Target, a spore coat protein from Bacillaceae: MNKELFSVFVGKGVRIGRGGHESKEGLLLGAFGTHIALFTETDGVIYFPYSHVKSLTSFAKGKLSYDEMFNTIELLPNENFVDLLNSQCRQWVKINRGGHDKIEGILLDANHEYVEISLNDELVYIATYHIKSVSFGEKFEVYERSNTTSQTLRRRK

Starting design, a 67-residue minibinder: MSATDQVYAKQIRPYRTRRALRRLARRVLAYAREARRNAGDRNPRIYLRLFLRQLRFIRRQLRRMRQ

Computed backbone of the complex, before any changes:
Amino acid sequence: MNKELFSVFVGKGVRIGRGGHESKEGLLLGAFGTHIALFTETDGVIYFPYSHVKSLTSFAKGKLSYDEMFNTIELLPNENFVDLLNSQCRQWVKINRGGHDKIEGILLDANHEYVEISLNDELVYIATYHIKSVSFGEKFEVYERSNTTSQTLRRRK
Amino acid sequence: MSATDQVYAKQIRPYRTRRALRRLARRVLAYAREARRNAGDRNPRIYLRLFLRQLRFIRRQLRRMRQ
Repeated sequence: MNKELFSVFVGKGVRIGRGGHESKEGLLLGAFGTHIALFTETDGVIYFPYSHVKSLTSFAKGKLSYDEMFNTIELLPNENFVDLLNSQCRQWVKINRGGHDKIEGILLDANHEYVEISLNDELVYIATYHIKSVSFGEKFEVYERSNTTSQTLRRRK
Repeated sequence: MSATDQVYAKQIRPYRTRRALRRLARRVLAYAREARRNAGDRNPRIYLRLFLRQLRFIRRQLRRMRQ
């Protein structure tokens, strides 16, 4: 999987993967040097390194006159995946959505070998080459907006 | 609020008046109608889902602005 192939499908609806919990459907917003950006119904923009995309399914035909409504969505501009991760230090991160190896927490550091994530009382180190997908933001924004003492928004799951 | 709703929240930030948001809602509704006509061919159903969620988010914001 590479930038040349995916560039043909920017602005189109695609499915990444063929099924299972890691498969994701969305609007392909960008194809960068090492990864794509997929805009999804509920999970925002998810970034997938080309090395972990096993299949691409494009919806064969249709008029795509909607591009202007989605072209205003801000994408992280990084062409390199490690630079993408580094740009998002101190942000909530969700890695490997839908897989048995999914994890989320605050991204503290990223390099070519590993990422460091703070999750509750733990520091979690994940090999960068094992990252199949990543998305950024959330959790603390929901918690902060609840101007109550509700415990349901303070706990991870 | 979903991660997708946060994307829409950033997208609507320049629309600071109820009138501007109502215009945006009408445009999004027009796009949703077009996507629905095409969804009969199972393509592009993802656009319909995205536009309907976008429209629901804008209408929620409009209700907040009535106060």

The site combines strand residues of the target, including Glu25, Leu27 and Phe39, with loops spanning Thr40 to Gly44 and Phe59 to Ile73. The binder presents three helices to this surface. All structures and binding effects described here come from computation, and none is an experimental observation. Each variant is compared with the reference, the best design up to that point, which is initially the starting design.

## Variant 1: Val7→Lys

Binder Val7, in helix 1, packs against target Phe39 and Ile73. The Val7→Lys variant shows much poorer predicted binding and cannot be placed reliably on the target. A long, charged side chain is probably ill suited to these nonpolar neighbors, where it would lose contact with water.

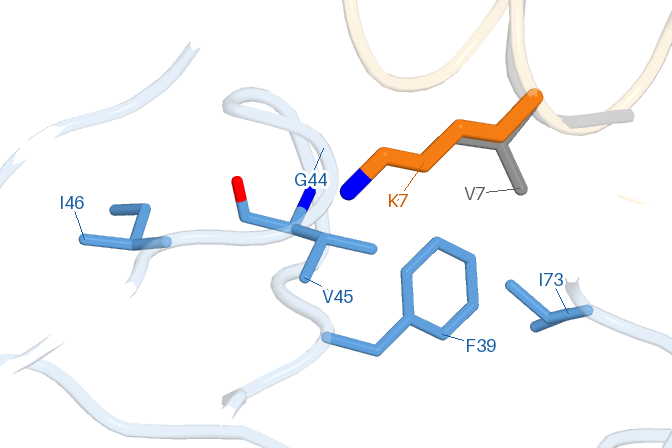
Val7→Lys overlaid on the earlier pose near target Phe39 and Ile73, with the old side chain gray, the new one orange and target residues blue. Each close-up shows one of several predicted models, with close polar atoms joined by dashes; a bond that most other predictions lack is treated as absent in the text.

## Variant 2: Asn38→Trp and Leu50→Asp

Binder Asn38, in helix 2, grazes target Lys63 and Tyr66, while Leu50, in helix 3, rests on target Phe39 and Phe70. Computationally, the binder carrying both substitutions compares very unfavorably with the reference. No dependable pose emerges. Burying a carboxylate against aromatic rings is a likely cost, although the bulky tryptophan may also contribute.

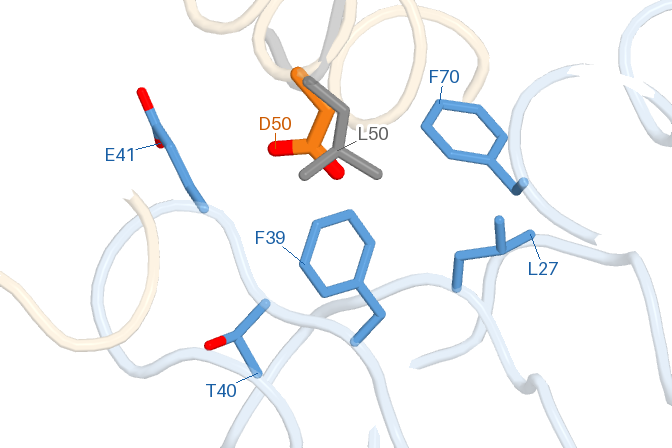
Leu50→Asp overlaid on the earlier pose, with target Leu27, Phe39 and Phe70.

## Variant 3: Ala35→Val

Binder Ala35, in helix 2, touches target Tyr66 and hydrogen bonds to it through its own backbone. Ala35→Val is expected to make little difference to binding and is not retained. Valine holds no persistent target contact, suggesting that the alanine's interactions contribute little.

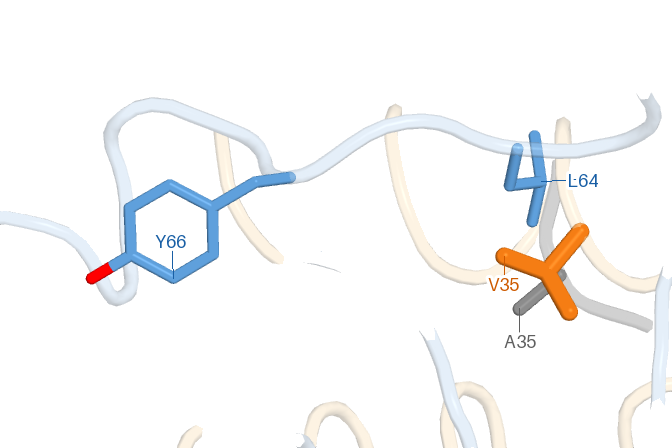
Ala35→Val beside target Leu64 and Tyr66.

## Variant 4: Arg53→Leu

Binder Arg53, in helix 3, lies against target Glu41 and hydrogen bonds to its backbone. The modelled interface after Arg53→Leu is plausibly as stable as before, and the reference stands. Leucine keeps the packing without the hydrogen bond, which therefore seems dispensable. Shifts elsewhere may compensate: binder Asn43 gains a hydrogen bond to the backbone of target Gly13 as binder Tyr47 loses its own.

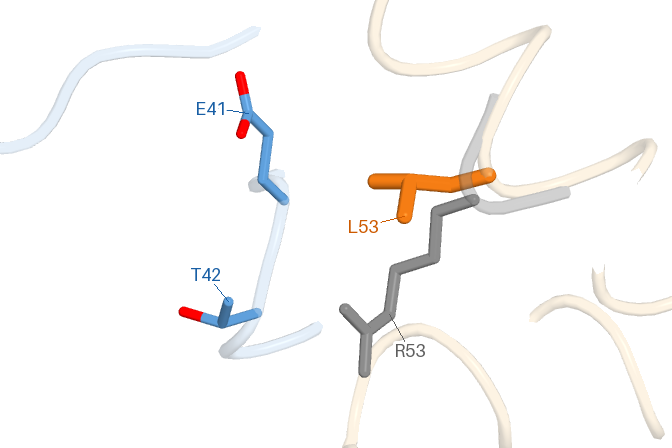
Arg53→Leu beside target Glu41 and Thr42.

## Variant 5: Ala3→Lys and Arg53→Pro

Binder Ala3, in helix 1, forms a backbone-to-backbone hydrogen bond with target Thr42 and contacts target Asp43 and Glu138. Arg53 meets target Glu41. This variant shows far weaker predicted binding, and its position on the target is uncertain. Since leucine is tolerated at position 53, disruption of helix 3 by proline is a better explanation than loss of arginine. An effect of the lysine cannot be excluded.

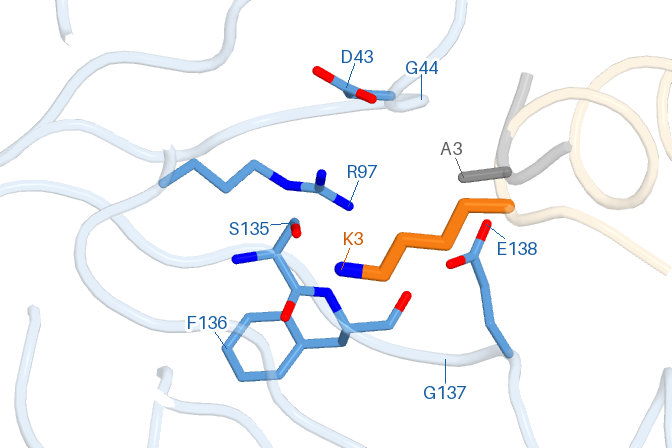
Ala3→Lys overlaid on the earlier pose, with target Asp43, Arg97 and Glu138.

## Variant 6: Tyr31→Phe and Tyr47→Ala

Binder Tyr31, in helix 2, packs on target Tyr66 and Met69 and hydrogen bonds to target Glu68. Binder Tyr47, in helix 3, contacts target Lys12, Leu27, Leu64 and Tyr66 and hydrogen bonds to the backbone of target Gly11 and Gly13. In the computation, this binder compares favorably with the reference and replaces it, so both substitutions are carried forward.

Of those partners, Phe31 keeps only Met69 and Ala47 only Tyr66. Elsewhere, binder Arg42 gains a salt bridge to target Glu25, and binder Asp41 reaches target Lys61. Removing a large ring may let helix 3 settle more comfortably, but neither substitution can be credited separately.

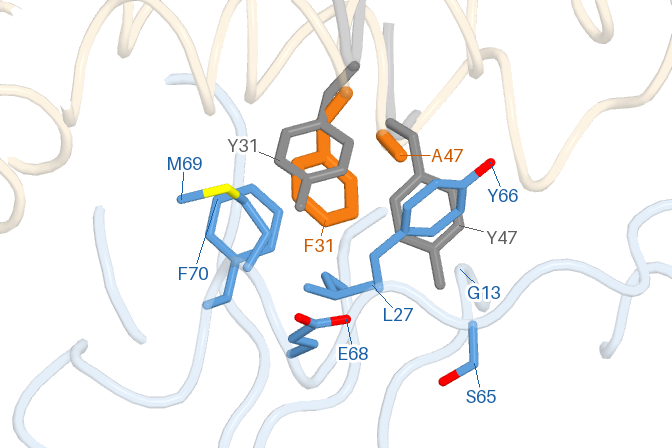
Tyr47→Ala and Tyr31→Phe, with target Leu27, Tyr66, Glu68 and Met69.

## Variant 7: Ile46→Phe and Leu50→Phe

In helix 3, binder Ile46 lies over target Gly13, Glu25, Gly26 and Phe59, and Leu50 sits among target Leu27, Phe39, Glu41 and Phe70. Together the substitutions are predicted to be a major loss for binding, leaving no well-defined pose. Both preserve hydrophobicity, so the likely difficulty is fitting larger, rigid rings into a closely packed region.

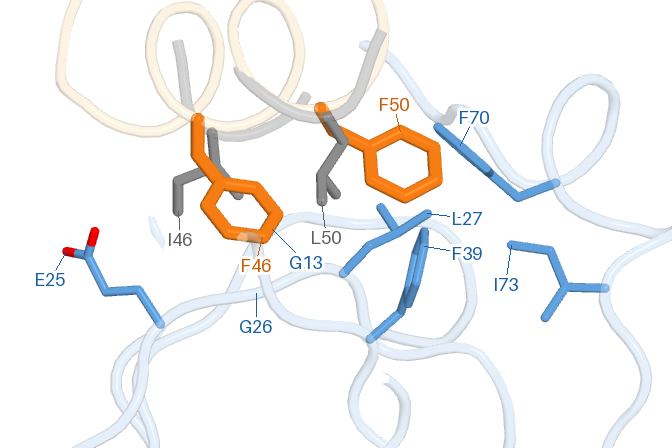
Ile46→Phe and Leu50→Phe overlaid on the earlier pose, with target Gly26, Leu27, Phe39 and Phe70.

## Variant 8: Pro44→Ala

Binder Pro44, early in helix 3, packs against target Gly62 and Leu64. The interface after Pro44→Ala is predicted to be more stable, and this variant becomes the reference. Alanine only brushes target Leu64 and Tyr66, and binder Asp41 leaves target Lys61, so the contacts do not explain the gain. Relief of proline's backbone constraint is one possibility.

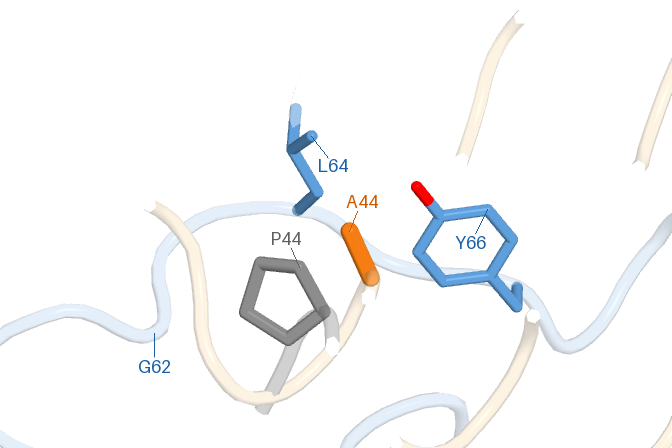
Pro44→Ala beside target Gly62, Leu64 and Tyr66.

## Variant 9: Leu50→Ile and Gln61→Met

Binder Leu50 contacts target Phe39 and Phe70, whereas Gln61, further along helix 3, has no lasting target partner. The variant shows markedly poorer computed binding. Met61 also stays clear of the target, while Ile50 meets target Gly26, Leu27 and Phe39 through Glu41 but loses Phe70. This points toward position 50, where branching close to the backbone may spoil the fit, though the substitution is not tested alone.

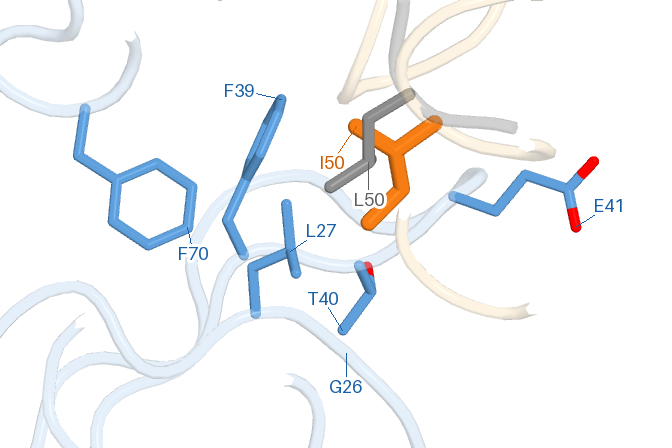
Leu50→Ile among target Leu27, Phe39, Glu41 and Phe70.

## Variant 10: Met1→Leu and Thr4→Lys

Binder Met1 has no regular target contact. Thr4, in helix 1, packs on target Phe39, Glu41 and Thr42 and hydrogen bonds to the target backbone from Thr40 to Gly44. Computationally, this binder falls far below the reference.

The pose shifts, with Leu1 skimming target Val142 and Lys4 barely reaching target Thr42. Binder Ala3 and Arg53 also lose their hydrogen bonds to that loop. Threonine's short hydroxyl-bearing side chain probably anchors the loop in a way lysine cannot reproduce.

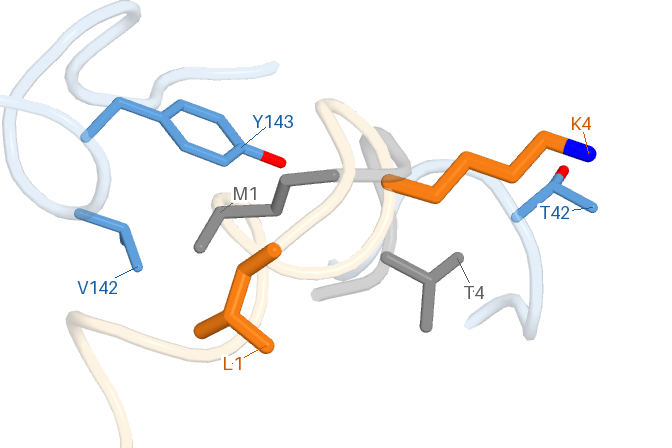
Thr4→Lys and Met1→Leu, with the old binder overlaid on the new pose near target Thr42 and Val142.

## Variant 11: Phe31→Met and Ala35→Phe

In helix 2, binder Phe31 rests on target Met69, and Ala35 lightly touches target Tyr66. The pair is expected to carry a heavy binding penalty. Met31 makes only glancing contact with target Ser65, Tyr66 and Met69. Phe35 packs on target Leu64 and Tyr66, and binder Asn43 loses its hydrogen bond to the Leu64 backbone. Weaker packing at 31, crowding at 35, or both may be responsible.

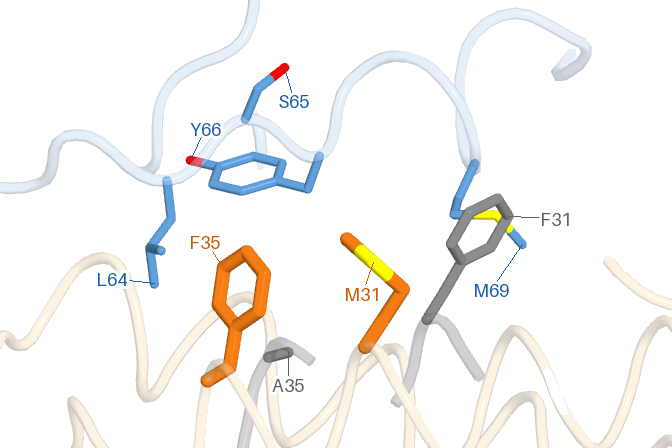
Phe31→Met and Ala35→Phe, with target Leu64, Tyr66 and Met69.

## Variant 12: Met1→Phe and Arg42→Met

Binder Met1 lacks a steady partner. Binder Arg42, in helix 3, packs on target Phe59 and forms a salt bridge with target Glu25, close to the like-charged target Arg15. The modelled interface after these substitutions is plausibly less stable. Phe1 remains unengaged, and Met42 keeps only the Phe59 contact. The salt bridge may therefore be worth more than the repulsion that accompanies it.

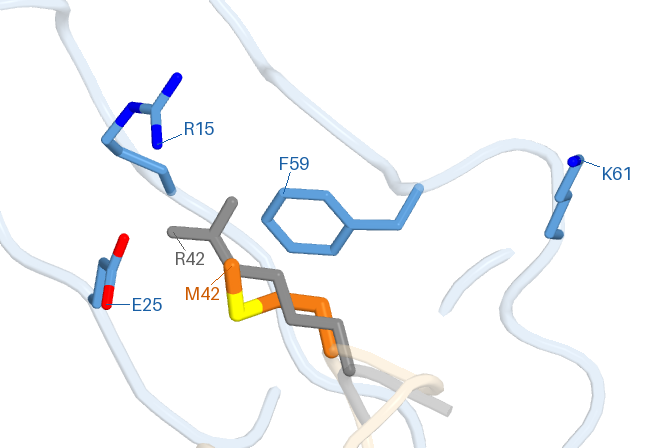
Arg42→Met near target Arg15, Glu25 and Phe59.

## Variant 13: Asn38→Met and Phe51→Ile

Binder Asn38 now lies against target Leu64, and Phe51, in helix 3, spans target Tyr66, Met69 and Phe70. This variant shows poorer predicted binding. Met38 preserves the Leu64 contact, but Ile51 no longer reaches Met69, and binder Asn43 loses its hydrogen bond to Leu64. Although binder Leu24 now touches Met69, a broad ring probably covers this patch better than isoleucine.

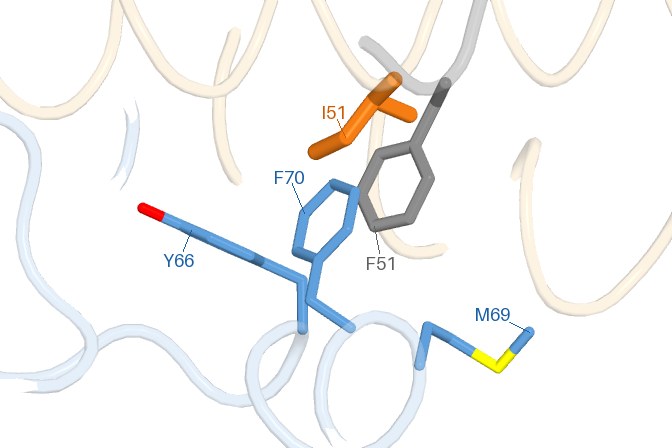
Phe51→Ile beside target Tyr66, Met69 and Phe70.

## Variant 14: Gln11→Leu

Binder Gln11, in helix 1, hydrogen bonds to target Thr72. Computationally, the binder carrying Gln11→Leu performs comparably to the reference, which is kept. Leucine packs on target Thr72 and Ile73, and this nonpolar contact appears to offset the missing hydrogen bond.

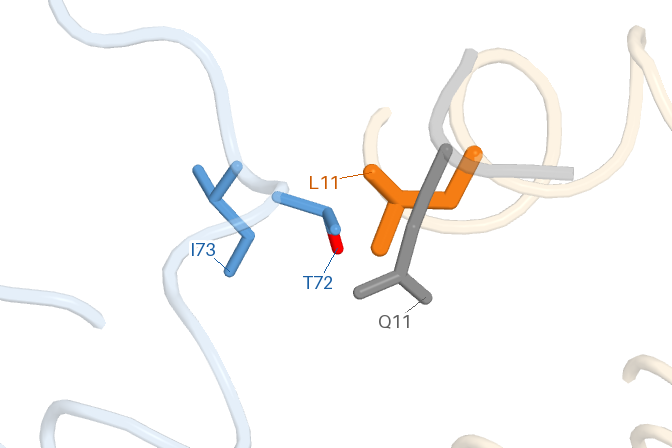
Gln11→Leu beside target Thr72 and Ile73.

## Variant 15: Asp41→Arg

Binder Asp41, in the loop before helix 3, contacts target Leu64. Asp41→Arg is predicted to be a severe loss for binding. The pose moves, and the arginine lies against target Lys12. Repulsion between these positive charges is a plausible cause, as is the extra length of the side chain.

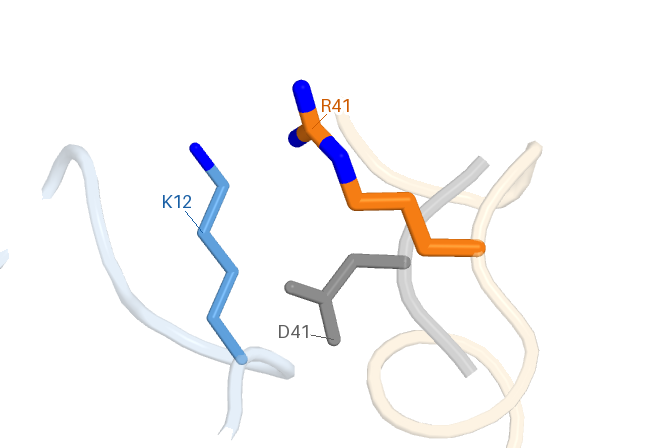
Asp41→Arg, with the old binder overlaid on the new pose near target Lys12.

## Variant 16: Asp41→Thr

The same binder aspartate, next to target Leu64, is replaced with threonine. The computed interface is about as stable as before, and the reference is unchanged. Thr41 packs on target Lys61, while binder Asn38 releases target Leu64. A negative charge thus seems unnecessary here, suggesting that arginine's penalty arises from its own charge or size.

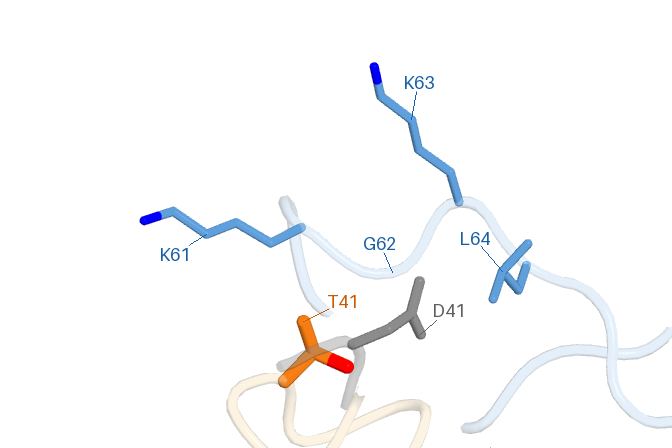
Asp41→Thr beside target Lys61 and Leu64.

## Variant 17: Ala47→Ile and Leu50→Arg

Binder Ala47 touches target Tyr66, and Leu50 packs on target Phe39 and Phe70. The variant shows much weaker predicted binding and adopts a different pose. Ile47 meets target Gly11, Leu27 and Leu29, while Arg50 lies on target Phe70 and hydrogen bonds to the backbone of target Ile73. The original hydrophobic site probably cannot accommodate arginine, and added bulk at 47 may compound the problem.

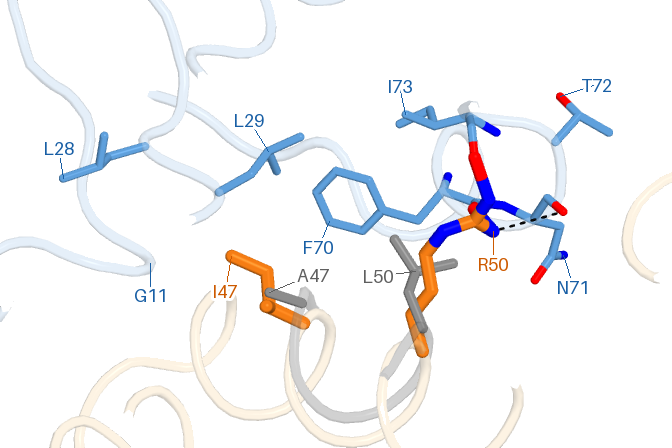
Leu50→Arg and Ala47→Ile, with the old binder overlaid on the new pose near target Leu29, Phe70 and Ile73.

## Variant 18: Ala3→Leu and Gln54→Phe

Binder Ala3 pairs its backbone with that of target Thr42 and touches target Asp43. Binder Gln54, in helix 3, only just reaches target Phe70. Computationally, this binder improves on the reference and takes its place.

Leu3 preserves the alanine's contacts, and Phe54 packs on target Met69 and Phe70. Binder Gln11 gains packing on target Thr72 and Ile73 and a hydrogen bond to the Thr72 backbone. Wider coverage of the hydrophobic patch by Phe54 is the more evident explanation, although Leu3 may share the credit.

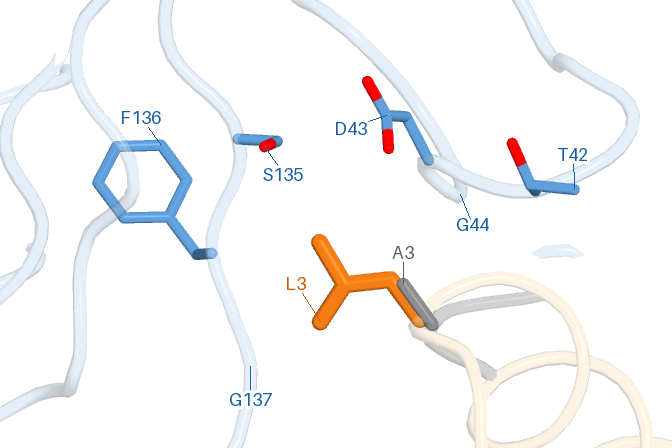
Ala3→Leu near target Thr42, Asp43 and Phe136.

## Final design and site preferences

The best design overall is variant 18, which carries Ala3→Leu, Tyr31→Phe, Pro44→Ala, Tyr47→Ala and Gln54→Phe. Its interface is modelled with confidence, and it is predicted to bind far better than the starting design.

Final sequence: MSLTDQVYAKQIRPYRTRRALRRLARRVLAFAREARRNAGDRNARIALRLFLRFLRFIRRQLRRMRQ

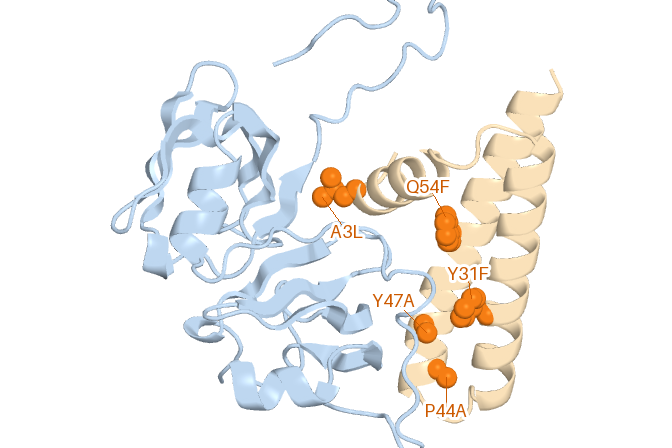
The final complex, with the target pale blue, the binder pale orange and side chains that differ from the start as orange spheres.

The predictions favor closely fitted hydrophobic coverage of target Phe39, Met69, Phe70 and Ile73. On the binder, this means valine at 7, leucine at 50 and phenylalanine at 31, 51 and 54. Nearby, they favor isoleucine at 46 and alanine at 44 and 47. The preferred polar anchors are binder Thr4, against the backbone of the target's Thr40 to Gly44 loop, and binder Arg42, paired with target Glu25. Valine at 35, leucine at 11 or 53, and threonine at 41 are each tolerated.

The predictions disfavor charge at binder positions 7 and 50, lysine at 4, arginine at 41, proline within helix 3, and large rings at 35 or 46. Every variant that replaces Leu50 fares far worse, even with a hydrophobic substitute. Apart from those at positions 7, 41 and 44 and the tolerated substitutions, these preferences rest on paired changes and are correspondingly less certain.